User: The target is an HPt domain-containing protein.
Target sequence: MINFEVLNTYMDNDVDIIFAVFSTYMEDYEDGLERINQLNQDQNWPELFLLSHSLKGILSSFGEESAVSALNNIEEHTRDNIAPDSGDLAIVNKELVTINQQITDYLSNMD
Starting design, which serves as the first lead: SNDPYDDSEFLFYFIMILRIVIPRIKRMLDDLDNDDDGGDEDVKRLKRKLESLLDRVQKILARIIYLHAIDKNNDDDDDDQ

In silico complex, binder last:
């Protein structure tokens, strides 16, 4: 889950900056879950590594821990051209849905 | 225990996301300049809002870069303690 206390602390409670950050995330990564699953199905470990690394970085800045931990494991495996563990993929599939919902709710409130 | 989210690594990821946002705001400003016929009050208001937003993001980024540098120096310079 996104940690809004962390976001507000470092972004000075500036709702416009958080809105811009979340809008940027949704433009680039709204479909991140579908992309992860497709790249895993295709066994495209180099591209799955790059996507996992990017998502881990951005979600870390949102104070997120569960998806970030699983993405770190996926990144480590795919760096070495090893398939991710199914447990880590399951965590990412669950948590990215929750994260996208949190961001969508935030953007819909326009605050 | 080992926390992959220690303050230095966490601040680095904040720097990374803000560096993605800044070029997006700059592109929006450039697009408004190219399309502006000089008379539209709504365009002028949006430009002022984006310029204010860009300034605030750059100030936060500079602060986070500074905090990251202090945190890294404290880790490196604490060998006498």
């Amino acid at each position: 889950m996104i940690n809004f206390e962390v976001l507000n602390t470092y972004m000075d409670n500036d709702v416009d900056i958080i809105f811009a950050v979340f809008s940027t995330y949704m433009e680039d990564y709204e479909d991140g879950l579908e992309r992860i699953n497709q790249l895993n199905q295709d066994q495209n470990w180099p591209e799955l590594f790059l996507l996992s690394h990017s998502l881990k970085g951005i979600l870390s800045s949102f104070g997120e821990e569960s998806a970030v931990s699983a993405l770190n494991n996926i990144e480590e495996h795919t760096r070495d051209n090893i398939a991710p563990d199914s447990g880590d993929l399951a965590i990412v599939n669950k948590e990215l849905v929750t994260i996208n919902q949190q961001i969508t709710d935030y953007l819909s409130n326009m605050d | 225990s080992n926390d992959p989210y220690d303050d230095s690594e966490f601040l680095f990821y904040f720097i990374m996301i803000l560096r993605i946002v800044i070029p997006r705001i700059k592109r929006m400003l450039d697009d408004l300049d190219n399309d502006d016929d000089g008379g539209d009050e709504d365009v002028k208001r949006l430009k002022r809002k984006l310029e204010s937003l860009l300034d605030r993001v750059q100030k936060i980024l500079a602060r986070i870069i500074y905090l990251h540098a202090i945190d890294k120096n404290n880790d490196d310079d604490d060998d006498d303690q």
Every structure and outcome discussed here is computed; nothing was measured in a lab.
The first edit is F10I/L53F. In the current lead, F10 on helix 1 sits against the target's Y10, S60 and S61, and L53 on helix 2 against its D16 and I17. Would this variant bind the target less well than the current lead?

Reply: Yes, less well, by prediction. The model doesn't place I10 or F53 reliably, so their new contacts can't be read. One plausible factor is that isoleucine lacks the flat aromatic ring that F10 offers the target's Y10, but L53F changed too, and the two effects can't be separated. The lead stays as it was.

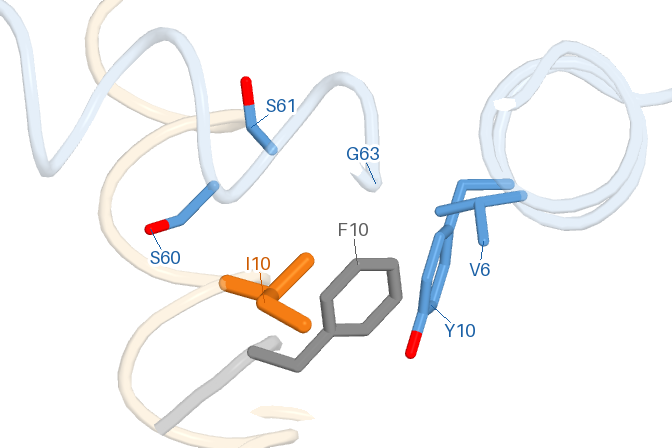
Close-up of F10I, with the target's V6, Y10, S60, S61 and G63 drawn. Here and below, any dashes link polar atoms that lie close in one sampled model; some don't hold up in repeat predictions, and the text doesn't count them.

User: Next is L53Y/R56F, both on helix 2. L53 touches the target's D16 and I17, while R56 forms salt bridges with its D14 and D16. Predict the direction in which this edit shifts affinity for the target.

Reply: Neither direction; the predicted affinity is about unchanged. The binder settles into a different pose, though, and neither Y53 nor F56 keeps a lasting contact with the target. R56F removes a positive charge that faced two acids, so the new pose presumably relies on other contacts. The lead is not replaced.

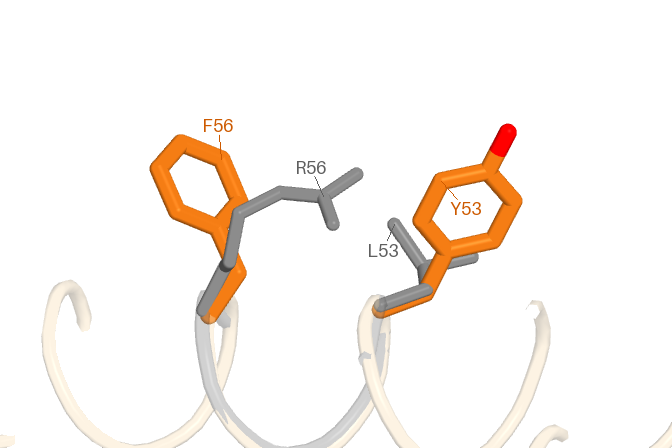
Close-up of L53Y/R56F, with the old binder laid onto the new pose; no target residue is close enough to be drawn.

User: Now I17L/L53V. I17 on helix 1 makes only marginal contact with the target's V21, I58 and S61; L53 still rests on D16 and I17. Does this undermine what the current lead already does well?

Reply: No, it is predicted to keep pace. L17 lies against the target's V21 and F62, and V53 keeps D16 but gives up I17. Elsewhere, the binder's K49 gains a salt bridge with D16, while V21 loses A20 and I60 loses I17. Both swaps keep oily side chains, which probably explains the small net effect. The lead is unchanged.

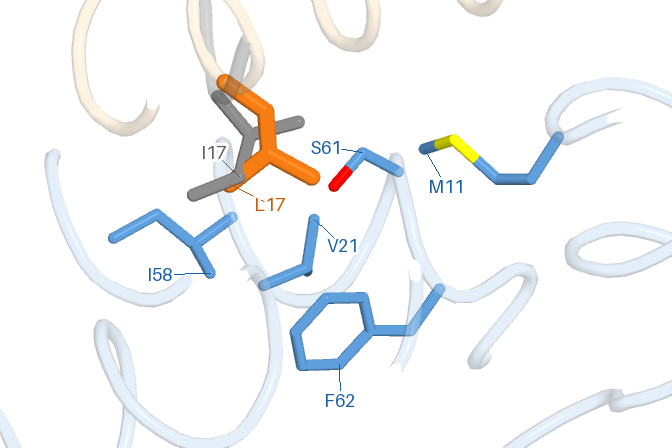
Close-up of I17L, with the target's M11, V21, I58, S61 and F62 drawn.

User: Then F14R/I20L/R63Q. On helix 1, F14 packs among the target's L7, Y10, M11 and S61, and I20 meets T24. On helix 2, R63 has a salt bridge with D12 and a side-chain hydrogen bond to the backbone of Y10. Does this design strengthen or weaken the complex?

Reply: It weakens it, according to the prediction. None of the three new side chains is positioned with confidence. A likely contributor is R14, which puts a charge where an aromatic ring had oily neighbors, though the other edits may share the blame. The lead carries on without these edits.

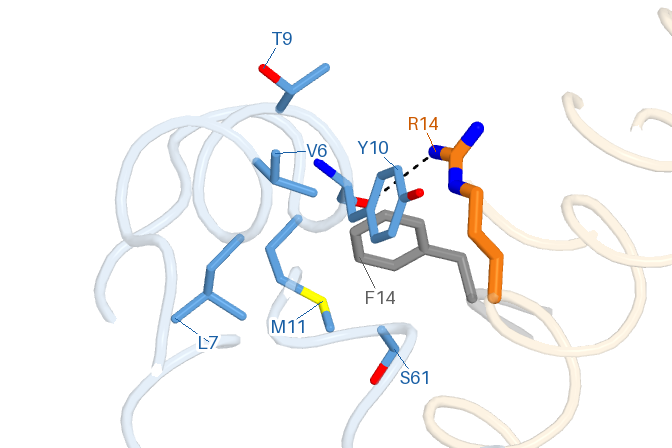
Close-up of F14R, with the target's V6, L7, T9, Y10, M11 and S61 drawn.

User: Y5I/F10W is next. Y5, in the loop before helix 1, has no lasting target contact; F10 touches Y10, S60 and S61. Would this variant bind less well than the current lead?

Reply: No, about as well, as modelled. I5 now reaches the target's S60, and W10 lies against V6, Y10 and G63, letting go of S60 and S61. Tryptophan is also a large aromatic, which may be why it can stand in for phenylalanine here. The lead remains in place.

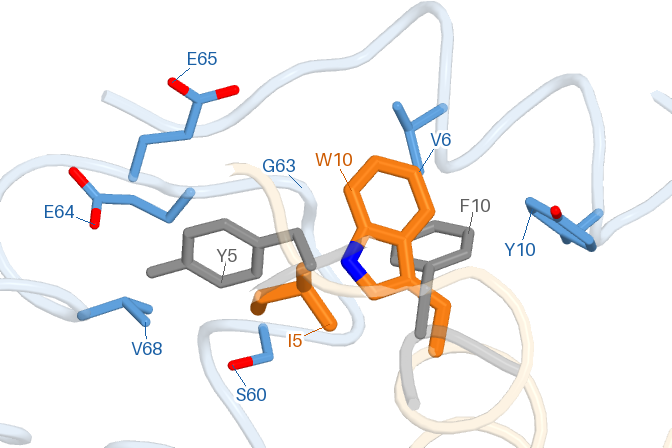
Close-up of Y5I/F10W, with the target's V6, Y10, S60, G63, E64, E65 and V68 drawn.

User: What about Y5M/Y13K/R56K? Y5 has no lasting contact, Y13 on helix 1 touches the target's G57, and R56 bridges D14 and D16. Which way does affinity shift?

Reply: Downward; affinity likely drops, and by a large margin. The new side chains can't be placed with confidence, so the contacts don't show why. R56K at least keeps its positive charge, so Y13K, which trades an aromatic for a charge, is a reasonable suspect but not a proven one. The lead holds.

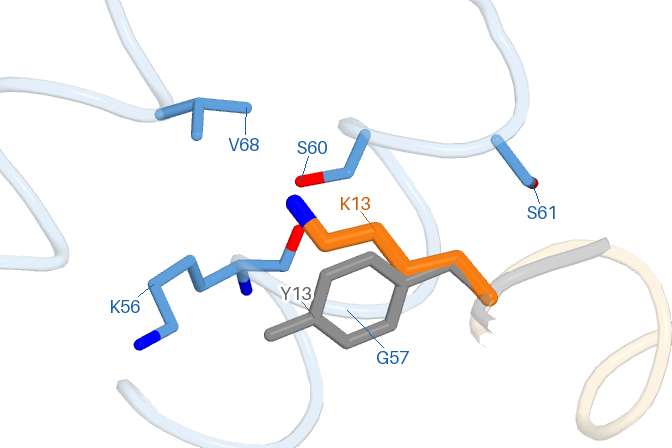
Close-up of Y13K, laid onto the earlier design's pose, with the target's K56, G57, S60, S61 and V68 drawn.

User: Now M16L/L18H, both on helix 1. M16 has no lasting target contact, and L18 packs against the target's M11. Does this undermine what the current lead does well?

Reply: Yes, it is predicted to undermine it. Neither new side chain has a dependable position. Histidine is more polar than leucine and so probably a poorer partner for the target's M11, though M16L came along with it. The lead stays put.

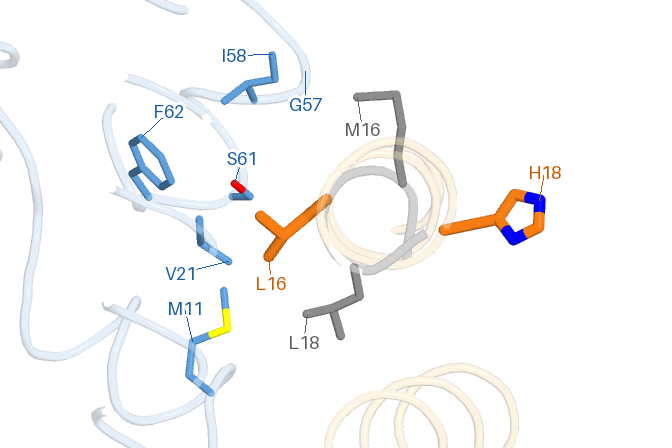
Close-up of M16L/L18H, with the target's M11, V21, G57, I58, S61 and F62 drawn.

User: I20M/D30R is next, again on helix 1. I20 touches the target's T24; D30 touches nothing on the target for long. Does this strengthen or weaken the complex?

Reply: It strengthens it, by prediction, and becomes the current lead, so M20 and R30 are carried forward. M20 still meets T24, R30 makes no lasting contact, and I60 on helix 2 loses I17. These contacts don't explain the gain, and nothing separates the two edits.

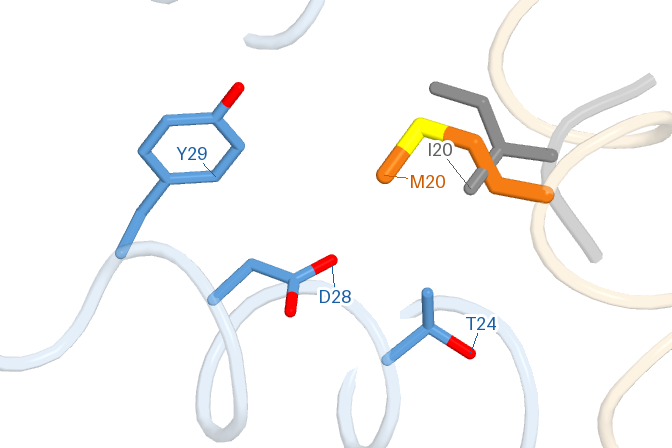
Close-up of I20M, with the target's T24, D28 and Y29 drawn.

User: On that lead, consider F14R/D33E. F14 packs against the target's Y10, M11 and S61, and D33, farther along helix 1, has no lasting contact. Would this variant bind less well?

Reply: Yes, less well, the model predicts. R14 hydrogen-bonds through its side chain to the backbone of Y10 and rests on that residue, but M11 and S61 are lost, and F10 lets go of V6. M16 gains G57, I17 gains I58 and M20 gains Y29. E33 keeps the charge of D33 and also makes no contact, so R14 is the likelier cause. The lead is retained.

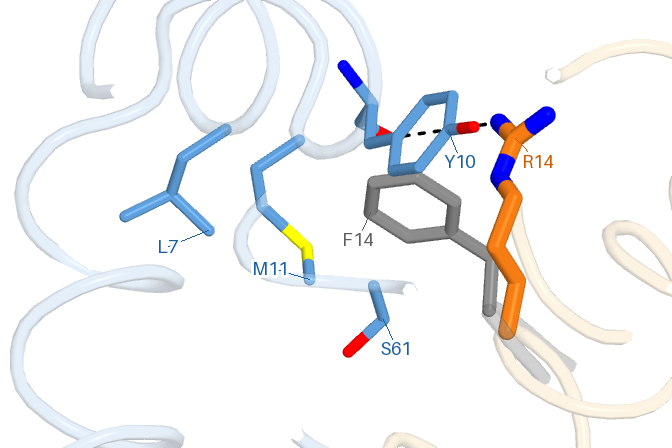
Close-up of F14R, with the target's L7, Y10, M11 and S61 drawn.

User: Next, E9A/Y13V/F14V, all on helix 1. E9 only grazes the target's K56, Y13 touches G57 and S60, and F14 touches Y10, M11 and S61. Predict the direction of the shift.

Reply: Downward; affinity likely drops. A9 makes no lasting contact, V13 keeps only G57, and V14 keeps only S61. I17 gains I58, and R56 now packs against D14. The smaller side chains probably cover less of the target, but which edit costs most can't be told. The lead is kept.

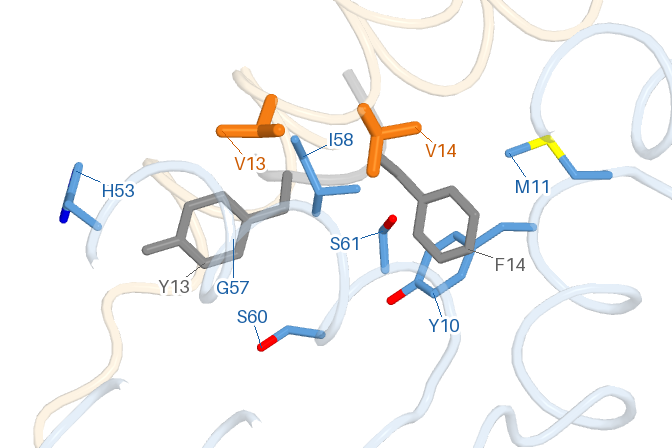
Close-up of Y13V/F14V, with the target's Y10, M11, H53, G57, I58, S60 and S61 drawn.

User: Now D3P/F14V/I60V. D3, in the leading loop, has no lasting contact; F14 touches Y10, M11 and S61; I60 on helix 2 touches M11 and D12. Does this undermine what the current lead does well?

Reply: No, it builds on it, with a large predicted gain. P3, V14 and V60 join M20 and R30 in the new lead. V14 keeps only S61, V60 lies loosely near Y10, D12 and I17, and P3 touches nothing lasting. The contacts don't account for the improvement, and no single edit can claim it.

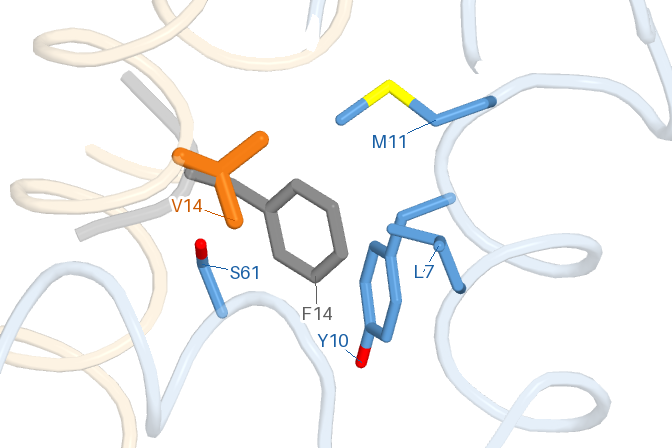
Close-up of F14V, with the target's L7, Y10, M11 and S61 drawn.

User: From there, Y13D/V14R/V43T. Y13 touches G57 and S61, V14 touches S61, and V43 on helix 2 has no lasting contact. Does this strengthen or weaken the complex?

Reply: It is expected to weaken it. D13 holds only G57. R14 packs against Y10 and S61 and hydrogen-bonds with Y10, T43 stays out of contact, I17 gains I58, and Y5 loses S60. Charges at 13 and 14 probably suit this surface less than the aromatic and oily side chains they replace. The lead survives.

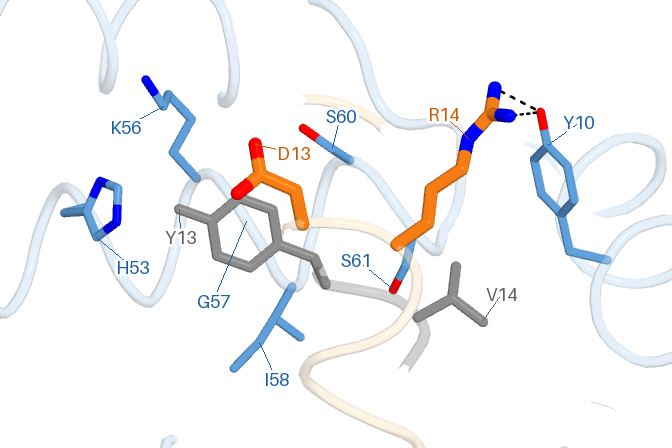
Close-up of Y13D/V14R, with the target's Y10, H53, K56, G57, I58, S60 and S61 drawn.

User: Then F10H/L18Q/V57L. F10 now touches V6, Y10, S60 and S61; L18 touches M11; V57 on helix 2 touches I17. Would this variant bind less well?

Reply: Yes, far less well, by prediction. H10 keeps only Y10, Q18 has no lasting contact, and L57 still meets I17. Y5 also loses S60. Two oily side chains on helix 1 give way to more polar ones, a likely source of the loss, though it can't be divided between them. The lead is untouched.

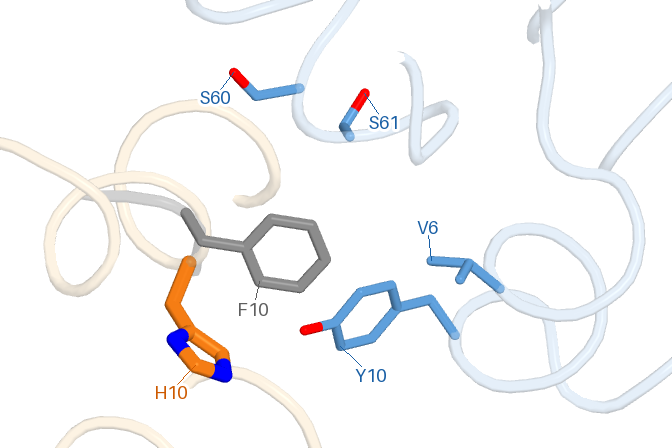
Close-up of F10H, with the target's V6, Y10, S60 and S61 drawn.

User: Next, F10Q/V14R. F10 spans V6, Y10, S60 and S61, and V14 touches S61. Which way does affinity shift?

Reply: Downward; a large drop is predicted. Q10 has a hydrogen bond with the target's Y10 but loses its other partners. R14 leans on Y10 and leaves S61, while V60 gains D12. The new polar contact probably doesn't repay the lost packing. The lead does not change.

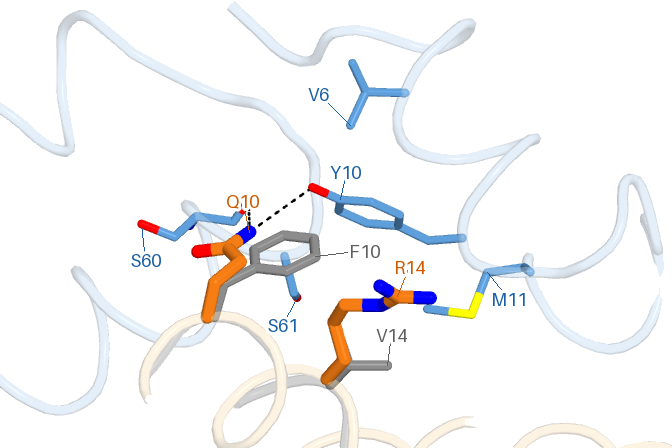
Close-up of F10Q/V14R, with the target's V6, Y10, M11, S60 and S61 drawn.

User: What of L11V/D36E? L11 on helix 1 packs against Y10, and D36, in the loop between the helices, has no lasting contact. Does this undermine the current lead?

Reply: Yes, it is predicted to undermine it. V11 loses its hold on Y10, and E36 remains out of contact, though V14 gains Y10 and V60 gains D12. Valine is shorter than leucine and probably can't reach as well; D36E, which preserves charge, is the less likely culprit. The lead stands.

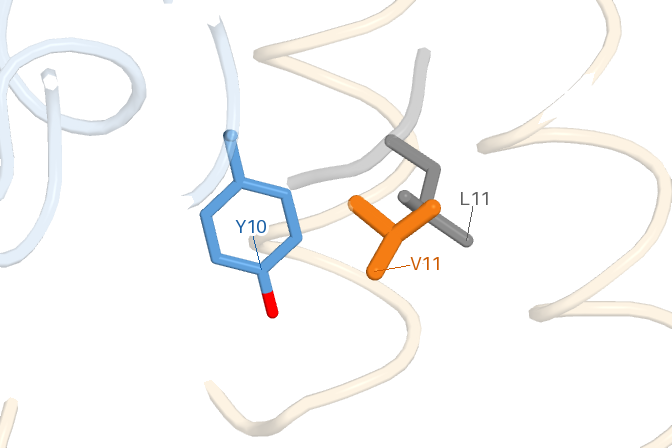
Close-up of L11V, with the target's Y10 drawn.

User: And F10Q/I17L/R63M? F10 touches V6, Y10, S60 and S61; I17 touches V21; R63 bridges D12 and hydrogen-bonds to the backbone of Y10. Does this strengthen or weaken the complex?

Reply: It does neither, as predicted. Q10 packs against Y10, hydrogen-bonds with it, and also bonds to the backbone of S60. L17 meets V21, S61 and F62, and V14 gains Y10, but M63 has no lasting contact. The new contacts may offset the lost salt bridge. The lead is still the one carrying P3, V14, M20, R30 and V60.

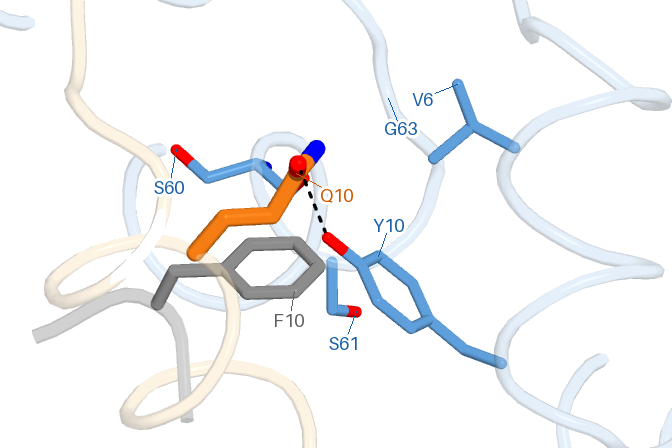
Close-up of F10Q, with the target's V6, Y10, S60, S61 and G63 drawn.

User: So which design finishes as the overall best?

Reply: The one with D3P/F14V/I20M/D30R/I60V, predicted to bind far better than the starting design.
Final design: SNPPYDDSEFLFYVIMILRMVIPRIKRMLRDLDNDDDGGDEDVKRLKRKLESLLDRVQKVLARIIYLHAIDKNNDDDDDDQ

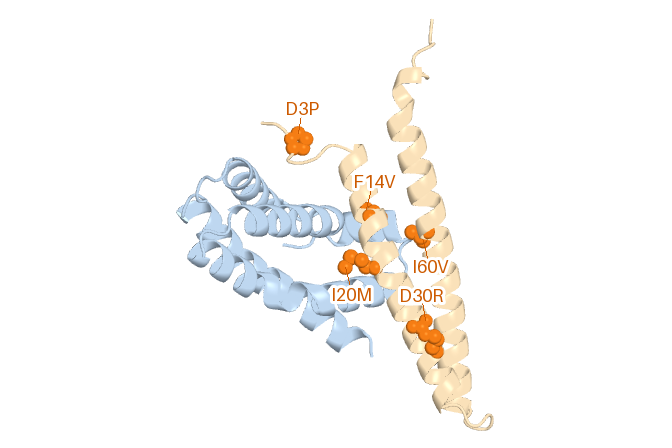
The whole final complex, target in pale blue and binder in pale orange, with the side chains that differ from the start shown as orange spheres.

User: What does this target want from a binder?

Reply: The predictions favor an oily, partly aromatic helix 1. At 10, phenylalanine covers the target's V6, Y10, S60 and S61; tryptophan kept pace, and glutamine did so in one combination but not beside R14. Leucine suits 11, against Y10, and 18, against M11. Tyrosine is the safest choice at 13, since lysine, valine and aspartate all appeared in losing combinations. Position 17 accepts isoleucine or leucine, and methionine at 20 meets T24 and I58.

Position 14 carries the clearest warning: arginine lost in every combination tried, while valine belongs to the best design, though it also appeared in a losing one.

On helix 2, L53 and V57 give I17 oily cover, while R56 and R63 face the acids D12, D14 and D16. Those charges make sense, but they aren't proven essential: designs without one or the other sometimes kept pace. Avoid charge at 13 and 14, be wary of polar side chains at 18, and treat each lesson drawn from joint edits as provisional.